Mutating a minibinder against an integron protein

The target is Integron, from Sphingomonadales.

Target sequence: MRISGCSSLLFLALAASLSGSLSAHPVEEPVRAPMVGLEGPASDACPGIGRVNGLEPRKGDLLRVRAEANEVAEVTDELAVSTLVWLCEADEDWQGIVYPKGEFQELGDCRVSSSLAEPEPYVGPCQFGWVQAKYVELVAG

Starting binder sequence: QPTAEERAIYDRIIEALTGFIEELVRQMQELARRGAALNDPVFRRLQELYRPARRLRRAIRRLRMQ

This is the structural model for those sequences.
Amino acid sequence: MRISGCSSLLFLALAASLSGSLSAHPVEEPVRAPMVGLEGPASDACPGIGRVNGLEPRKGDLLRVRAEANEVAEVTDELAVSTLVWLCEADEDWQGIVYPKGEFQELGDCRVSSSLAEPEPYVGPCQFGWVQAKYVELVAG
Amino acid sequence: QPTAEERAIYDRIIEALTGFIEELVRQMQELARRGAALNDPVFRRLQELYRPARRLRRAIRRLRMQ
């Protein structure tokens, strides 16, 4: 099953498959999840908390979050001044972040306060992306 | 190398510190959502508690892993 996928295959009495070879996987986009766990197994998976501060003045107090660590990557979200985010992998002038979405998700729900035996790309329930590091002020690291 | 009894003690302390740290983060997030400035005195006191609590938890994790 999985269904709604192919299966095409006729195991379910010729259950018609969807277009393509597999249907349930995510739409491909150029997304680079920040690495977590880079500071070793005794440290938190993301070592710091930052706060959105210092914005492009003519953008209405919003910081753009991008799918990759560069200025031409797709904008995937916008964050208001004062938003708290986890600080994870950094890449030159870009800061990888993980953060809750919506009023009911908390920073603790992102599961980056635990330790990891080995670094890995972020996999968890929170949003992630890349922002210019100069617009995020360290709160605690 | 820690004994099984020592690891159990460390695990309980790590769990308690994790609960304390998570509450500090929640309170900082609540203040930030209400627009508290970075120099807000309550926000700064929470930061002052958060940093050493994390350092202590990290030290205990290291002891557990010896």

All structures and effects on binding described here are computed predictions, not measurements.

The first mutant combines E22L, D40E and P52A, and it ranks higher than the starting binder. In helix 1, E22 has no stable partner, while the leucine brushes target G108 and S113. Positions 40 and 52 make no lasting contact before or after. Elsewhere, binder L38 gains packing on target V139 and binder R57 a hydrogen bond to target S113, while binder R33 loses its bond to the backbone of target Q105. No single mutation can be credited, and all three carry forward as the working design.

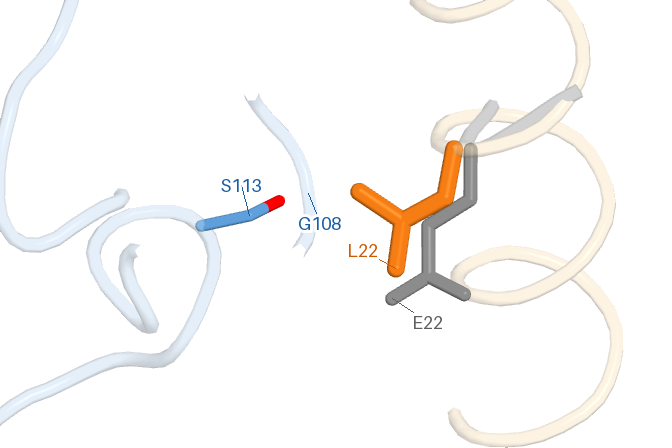
E22L beside target G108 and S113, with the old side chain gray, the new one orange and target residues blue. Throughout, dashed lines are the polar contacts of just the one model drawn; the text counts only contacts that most of the models share.

A37Q with R51L leaves predicted binding about the same. Binder loop position 37 only grazes the target's R51 with either side chain. The binder's own R51, in helix 2, skims target V139 to G141, and its leucine replacement rests on target A140. Neither mutation is kept.

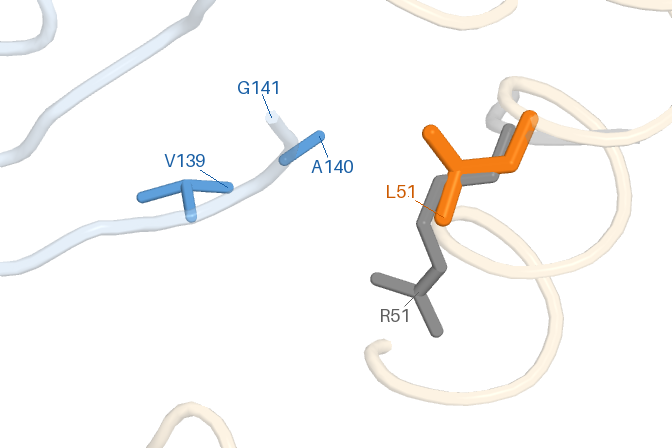
Binder R51L with target V139, A140 and G141.

R62Y makes no real difference to the ranking. Arginine and tyrosine both lie against target A42, which suggests that this contact does not need a charge. The binder keeps R62.

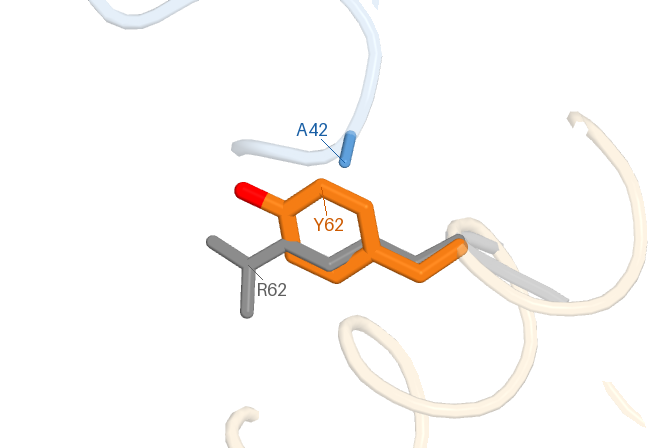
R62Y next to target A42.

With A32Y, predicted binding is far weaker. The alanine sits against target L84, whereas tyrosine leans on target S82 and hydrogen-bonds to the backbone of target V81. The nearby binder loop loses the backbone bond from A36 to target R51 and the packing of L38 on target E137 and V139. The ring is probably too bulky to let that loop settle, and it is dropped.

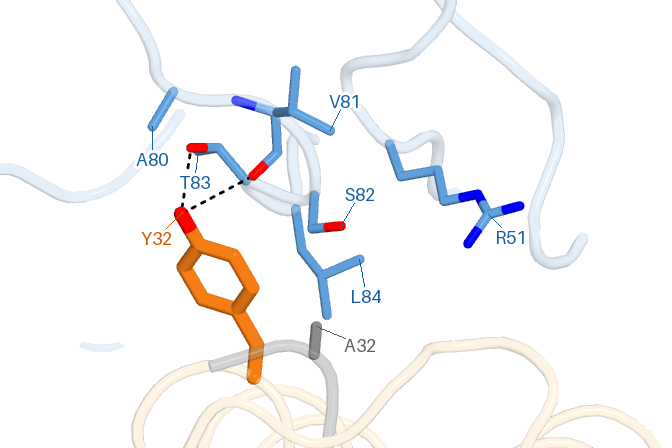
A32Y among target R51, V81, S82 and L84.

The mutant carrying L22S, A36D and A37Y ranks far lower and is discarded. Tyrosine lies against target R51 and S82 and bonds to the latter's backbone. However, aspartate loses the backbone bond that A36 makes to target R51, serine gives up the light contacts of L22, and binder L38 leaves target E137 and V139. Disturbing the loop may outweigh the tyrosine's gains, though the three effects cannot be separated.

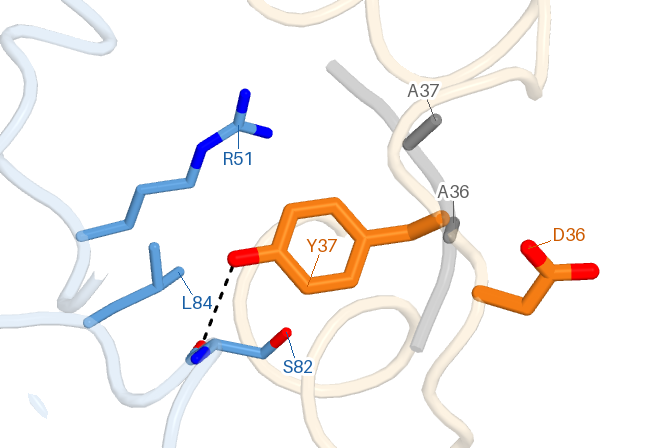
A37Y and A36D near target R51, S82 and L84.

F43I is predicted to impair binding. The phenylalanine lightly touches target R51 and V139, while isoleucine holds on to neither, and binder R57 loses a hydrogen bond to target S113. These modest changes do not clearly explain the decline. F43 stays in the binder.

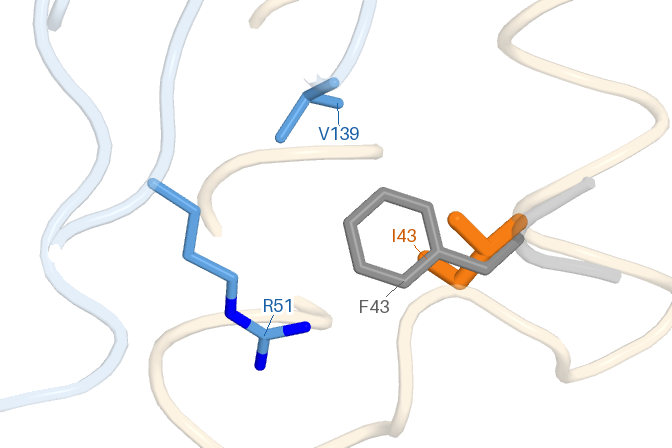
F43I with target R51 and V139.

R57K strengthens predicted binding. Lysine preserves the salt bridge to target D44 and the bond to the backbone of target S113, giving up arginine's further bond to that serine. Binder Y50 and R61 gain hydrogen bonds to the backbones of target P47 and S43, respectively, and binder L22 replaces V25 against target W86. The slimmer cation may let its neighbors seat better. K57 enters the working design.

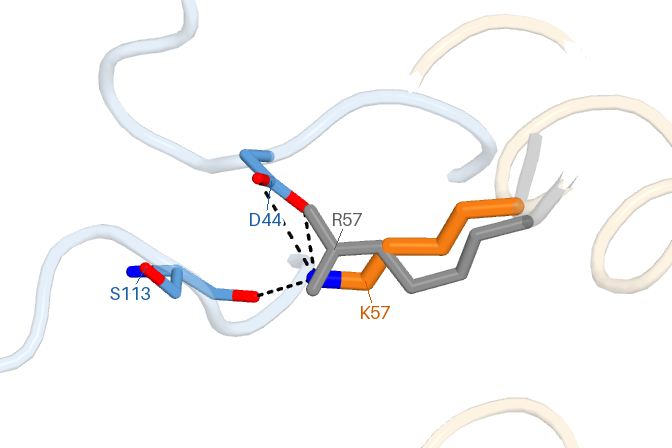
R57K beside target D44 and S113.

Together, L22I, L24A and K57R are predicted to impair binding greatly. Isoleucine loses leucine's packing on target W86 and only grazes target G108, and position 24 has no stable contact either way. Restoring arginine undoes the new backbone bonds of binder Y50 and R61. That reversal likely explains part of the drop, and the other mutations may add to it. None is retained.

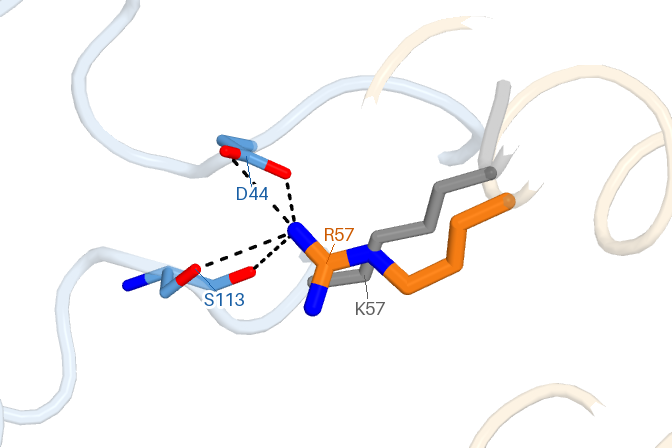
K57R beside target D44 and S113.

A37L ranks about level with the working design and is not adopted. Like alanine, leucine only skims target R51, so the extra nonpolar surface apparently finds nothing to cover.

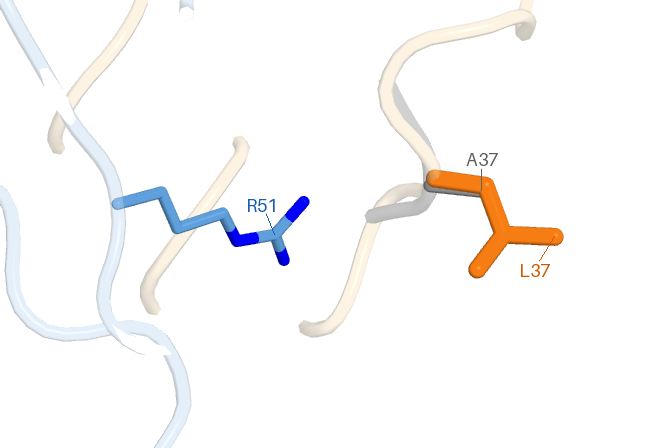
A37L near target R51.

Pairing R26Y with K57N makes predicted binding much weaker. Tyrosine still touches target E106 but cannot form arginine's salt bridge, which passes to binder R33. Asparagine, short and neutral, loses both target D44 and S113, and the recently gained bonds of binder Y50 and R61 disappear. The missing charge at 57 is a plausible cause, although R26Y may contribute. Both are set aside.

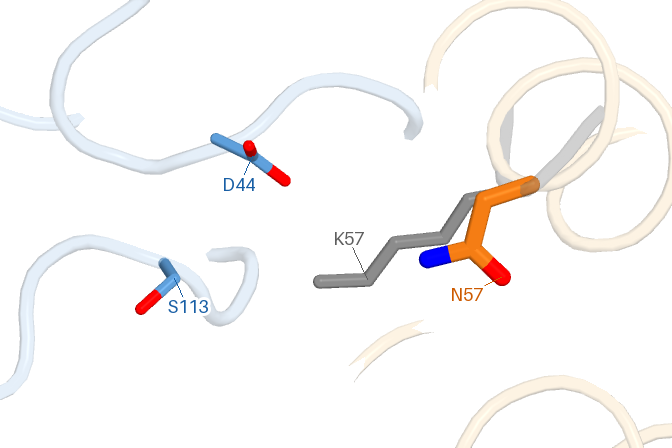
K57N with target D44 and S113.

A32S is predicted to improve binding. Serine retains alanine's contact with target L84 and adds hydrogen bonds to target R51 and S82. Its hydroxyl seems to satisfy these polar neighbors while taking up little extra room. S32 joins the working design.

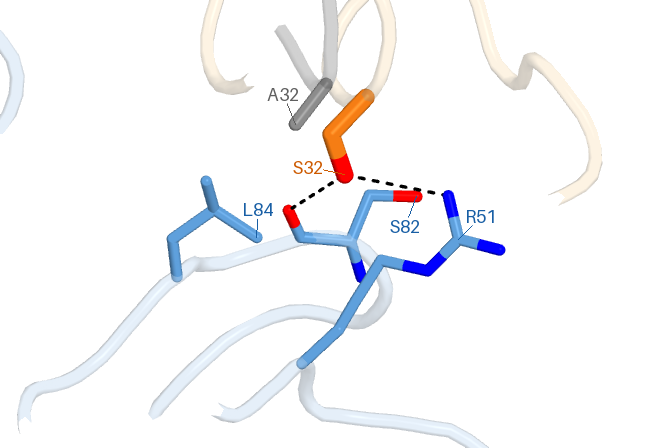
A32S among target R51, S82 and L84.

Trimming the loop with L38A lowers the ranking. Leucine spreads across target R51, E137 and V139, and alanine keeps none of these contacts. A larger nonpolar group is probably needed to cover the valine and the hydrocarbon stems of the charged residues, so leucine stays.

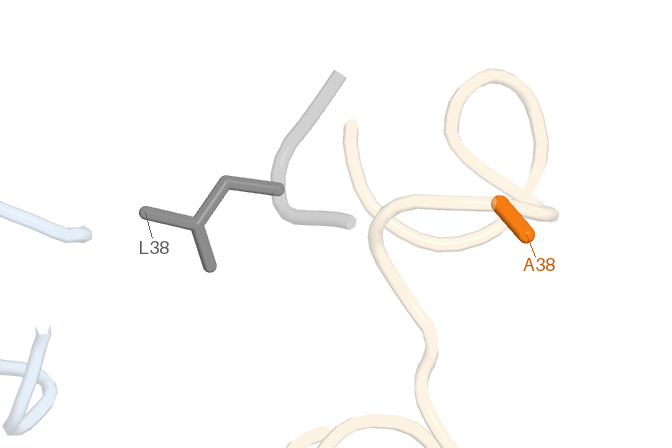
L38A with the old binder overlaid on the new pose and no target residue near enough to draw.

L38K also gives weaker predicted binding. Despite its length, lysine finds no stable hold where leucine sits, perhaps because its charge is unwelcome beside target R51. Binder A36 loses its bond to that arginine, and binder Q29 comes off target L84. The working design is unchanged.

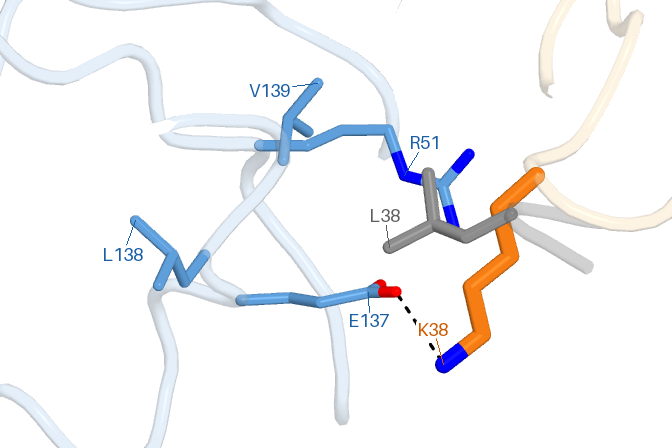
L38K with target R51, E137, L138 and V139.

The double mutant R51N, R54H ranks higher. At binder position 51, glancing contact with target V139 and A140 becomes a hydrogen bond to the backbone of target G141. Histidine gives up arginine's bond to the backbone of target P47 but lies against both that proline and target D44. Binder R26 loses its salt bridge to target E106, and binder Q29 leaves target L107. Shorter side chains may fit this stretch better, but neither mutation is tested alone. Both carry forward.

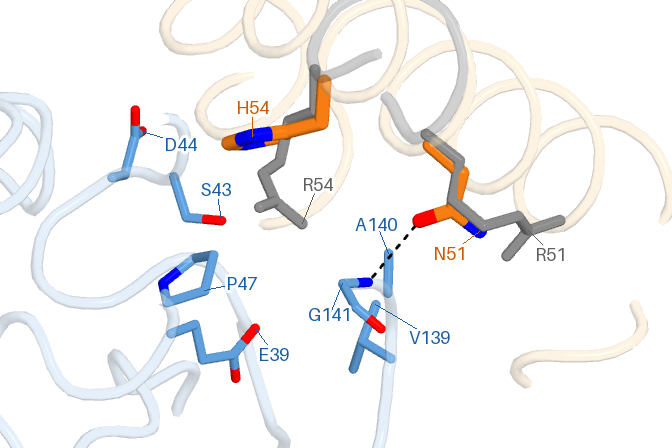
Binder R54H and R51N near target D44, P47, V139, A140 and G141.

Predicted binding weakens with L38E plus R61I. Glutamate trades leucine's packing for a salt bridge to target R51, at the price of sitting near the like charge of target E137. Binder R61 bridges to target D44, touches target S115 and bonds to the backbones of target A42, S43 and S113, whereas isoleucine merely rests on target A42. Either change could be responsible, and neither is kept.

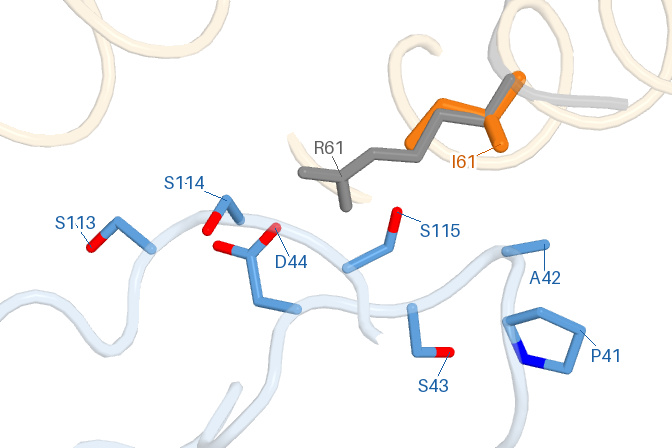
R61I among target A42, S43, D44, S113 and S115.

K57Y ranks far below the working design. Tyrosine only brushes target D44 and S113 to S115, without lysine's salt bridge or backbone bond. Binder H54 gains a bond to target D44 but slips off target P47. As with the asparagine mutant, the result suggests that this site favors a cation, and lysine remains.

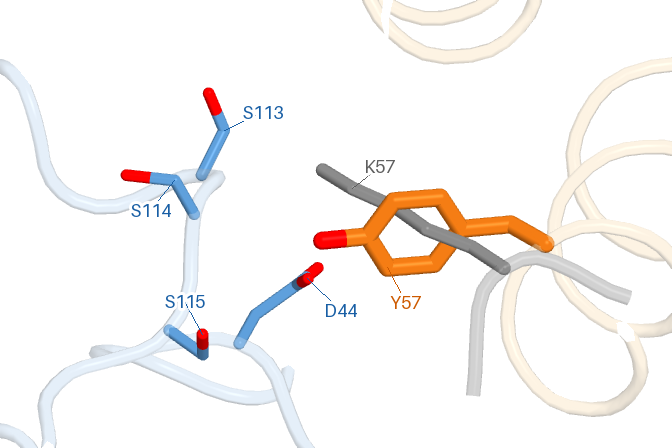
K57Y with target D44, S113, S114 and S115.

S32Q is predicted to impair binding. Glutamine reproduces serine's contacts with target R51, S82 and L84, but binder A36 loses its backbone bond to target R51, as it does with tyrosine at 32. Size again seems to be the problem, and serine is retained.

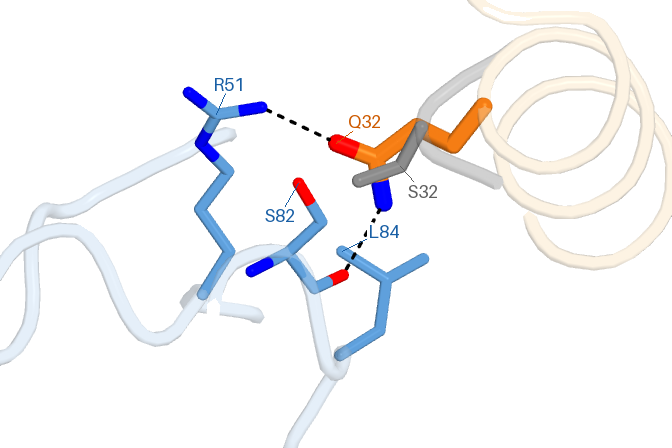
S32Q among target R51, S82 and L84.

With F43V, predicted binding is essentially unchanged. Valine loses the ring's contact with target V139, and binder V25 leaves target I49. Binder Q47 may compensate by bonding to the backbone of target V139 and touching target A140. The contacts do not settle why valine is tolerated here when isoleucine is not in the earlier design. The mutation is not carried forward.

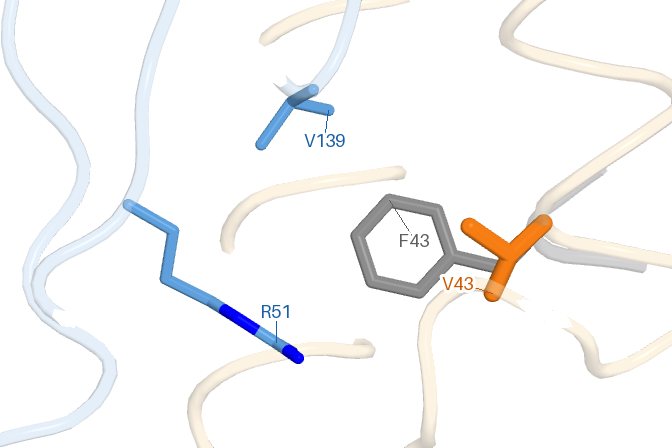
F43V with target R51 and V139.

Combining L22M, Y50I and M65R lowers the ranking sharply. Methionine keeps leucine's contacts with target W86 and G108, and arginine at 65 holds target P41 but loses target A42. Isoleucine at 50 retains only target A140, forfeiting tyrosine's packing on target I49 and G141 and its bond to the backbone of target P47. Binder H54 also stops packing against target D44 and P47. Losing the tyrosine is the likeliest cause, though it is not isolated, and the mutant is dropped.

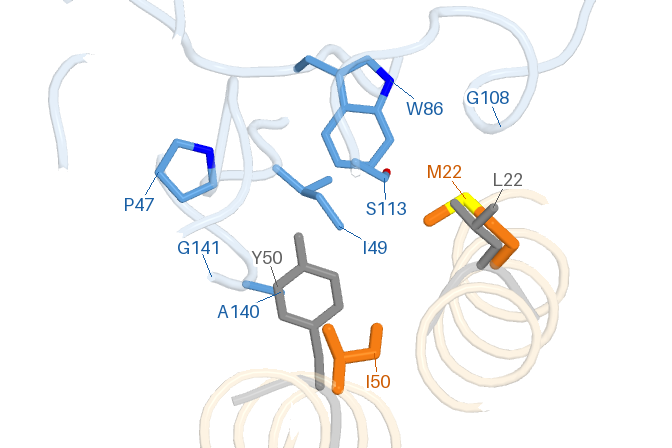
Y50I and L22M near target P47, I49, W86, G108, A140 and G141.

The best design overall carries E22L, A32S, D40E, R51N, P52A, R54H and R57K. It ranks far higher than the starting binder, and its interface is predicted with confidence.

Final binder sequence: QPTAEERAIYDRIIEALTGFILELVRQMQELSRRGAALNEPVFRRLQELYNAAHRLKRAIRRLRMQ

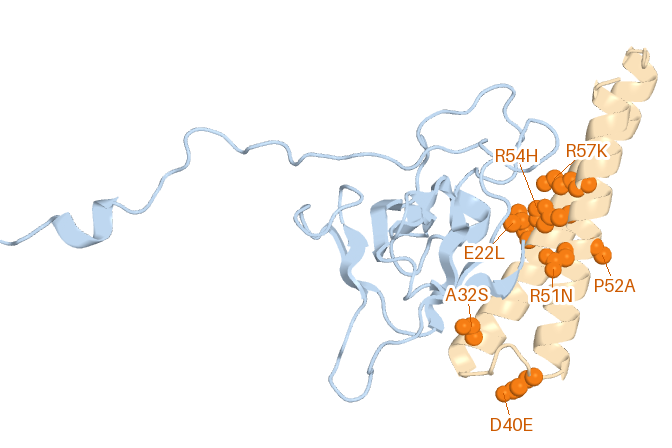
The final complex, with the target pale blue, the binder pale orange and side chains that differ from the start as orange spheres.

Against this target, the predictions favor positive charge on helix 2 around target D44, backed by hydrogen bonds to the surrounding loop backbones. Lysine does best of the residues tried at binder position 57, with arginine alongside at 61. They also favor a small polar residue, serine, at 32 beside target R51, S82 and L84, and a nonpolar leucine at 38 across target R51, E137 and V139. Binder L22, Y50, N51 and H54 extend the interface with packing and hydrogen bonds, although their support, like that for R61, comes from combined mutations.

The predictions argue against larger side chains at 32, small or charged ones at 38, uncharged ones at 57, and changes that break the backbone bond from binder A36 to target R51. Binder position 43 gives mixed results, while 37 and 62 accept some substitutions with no predicted gain.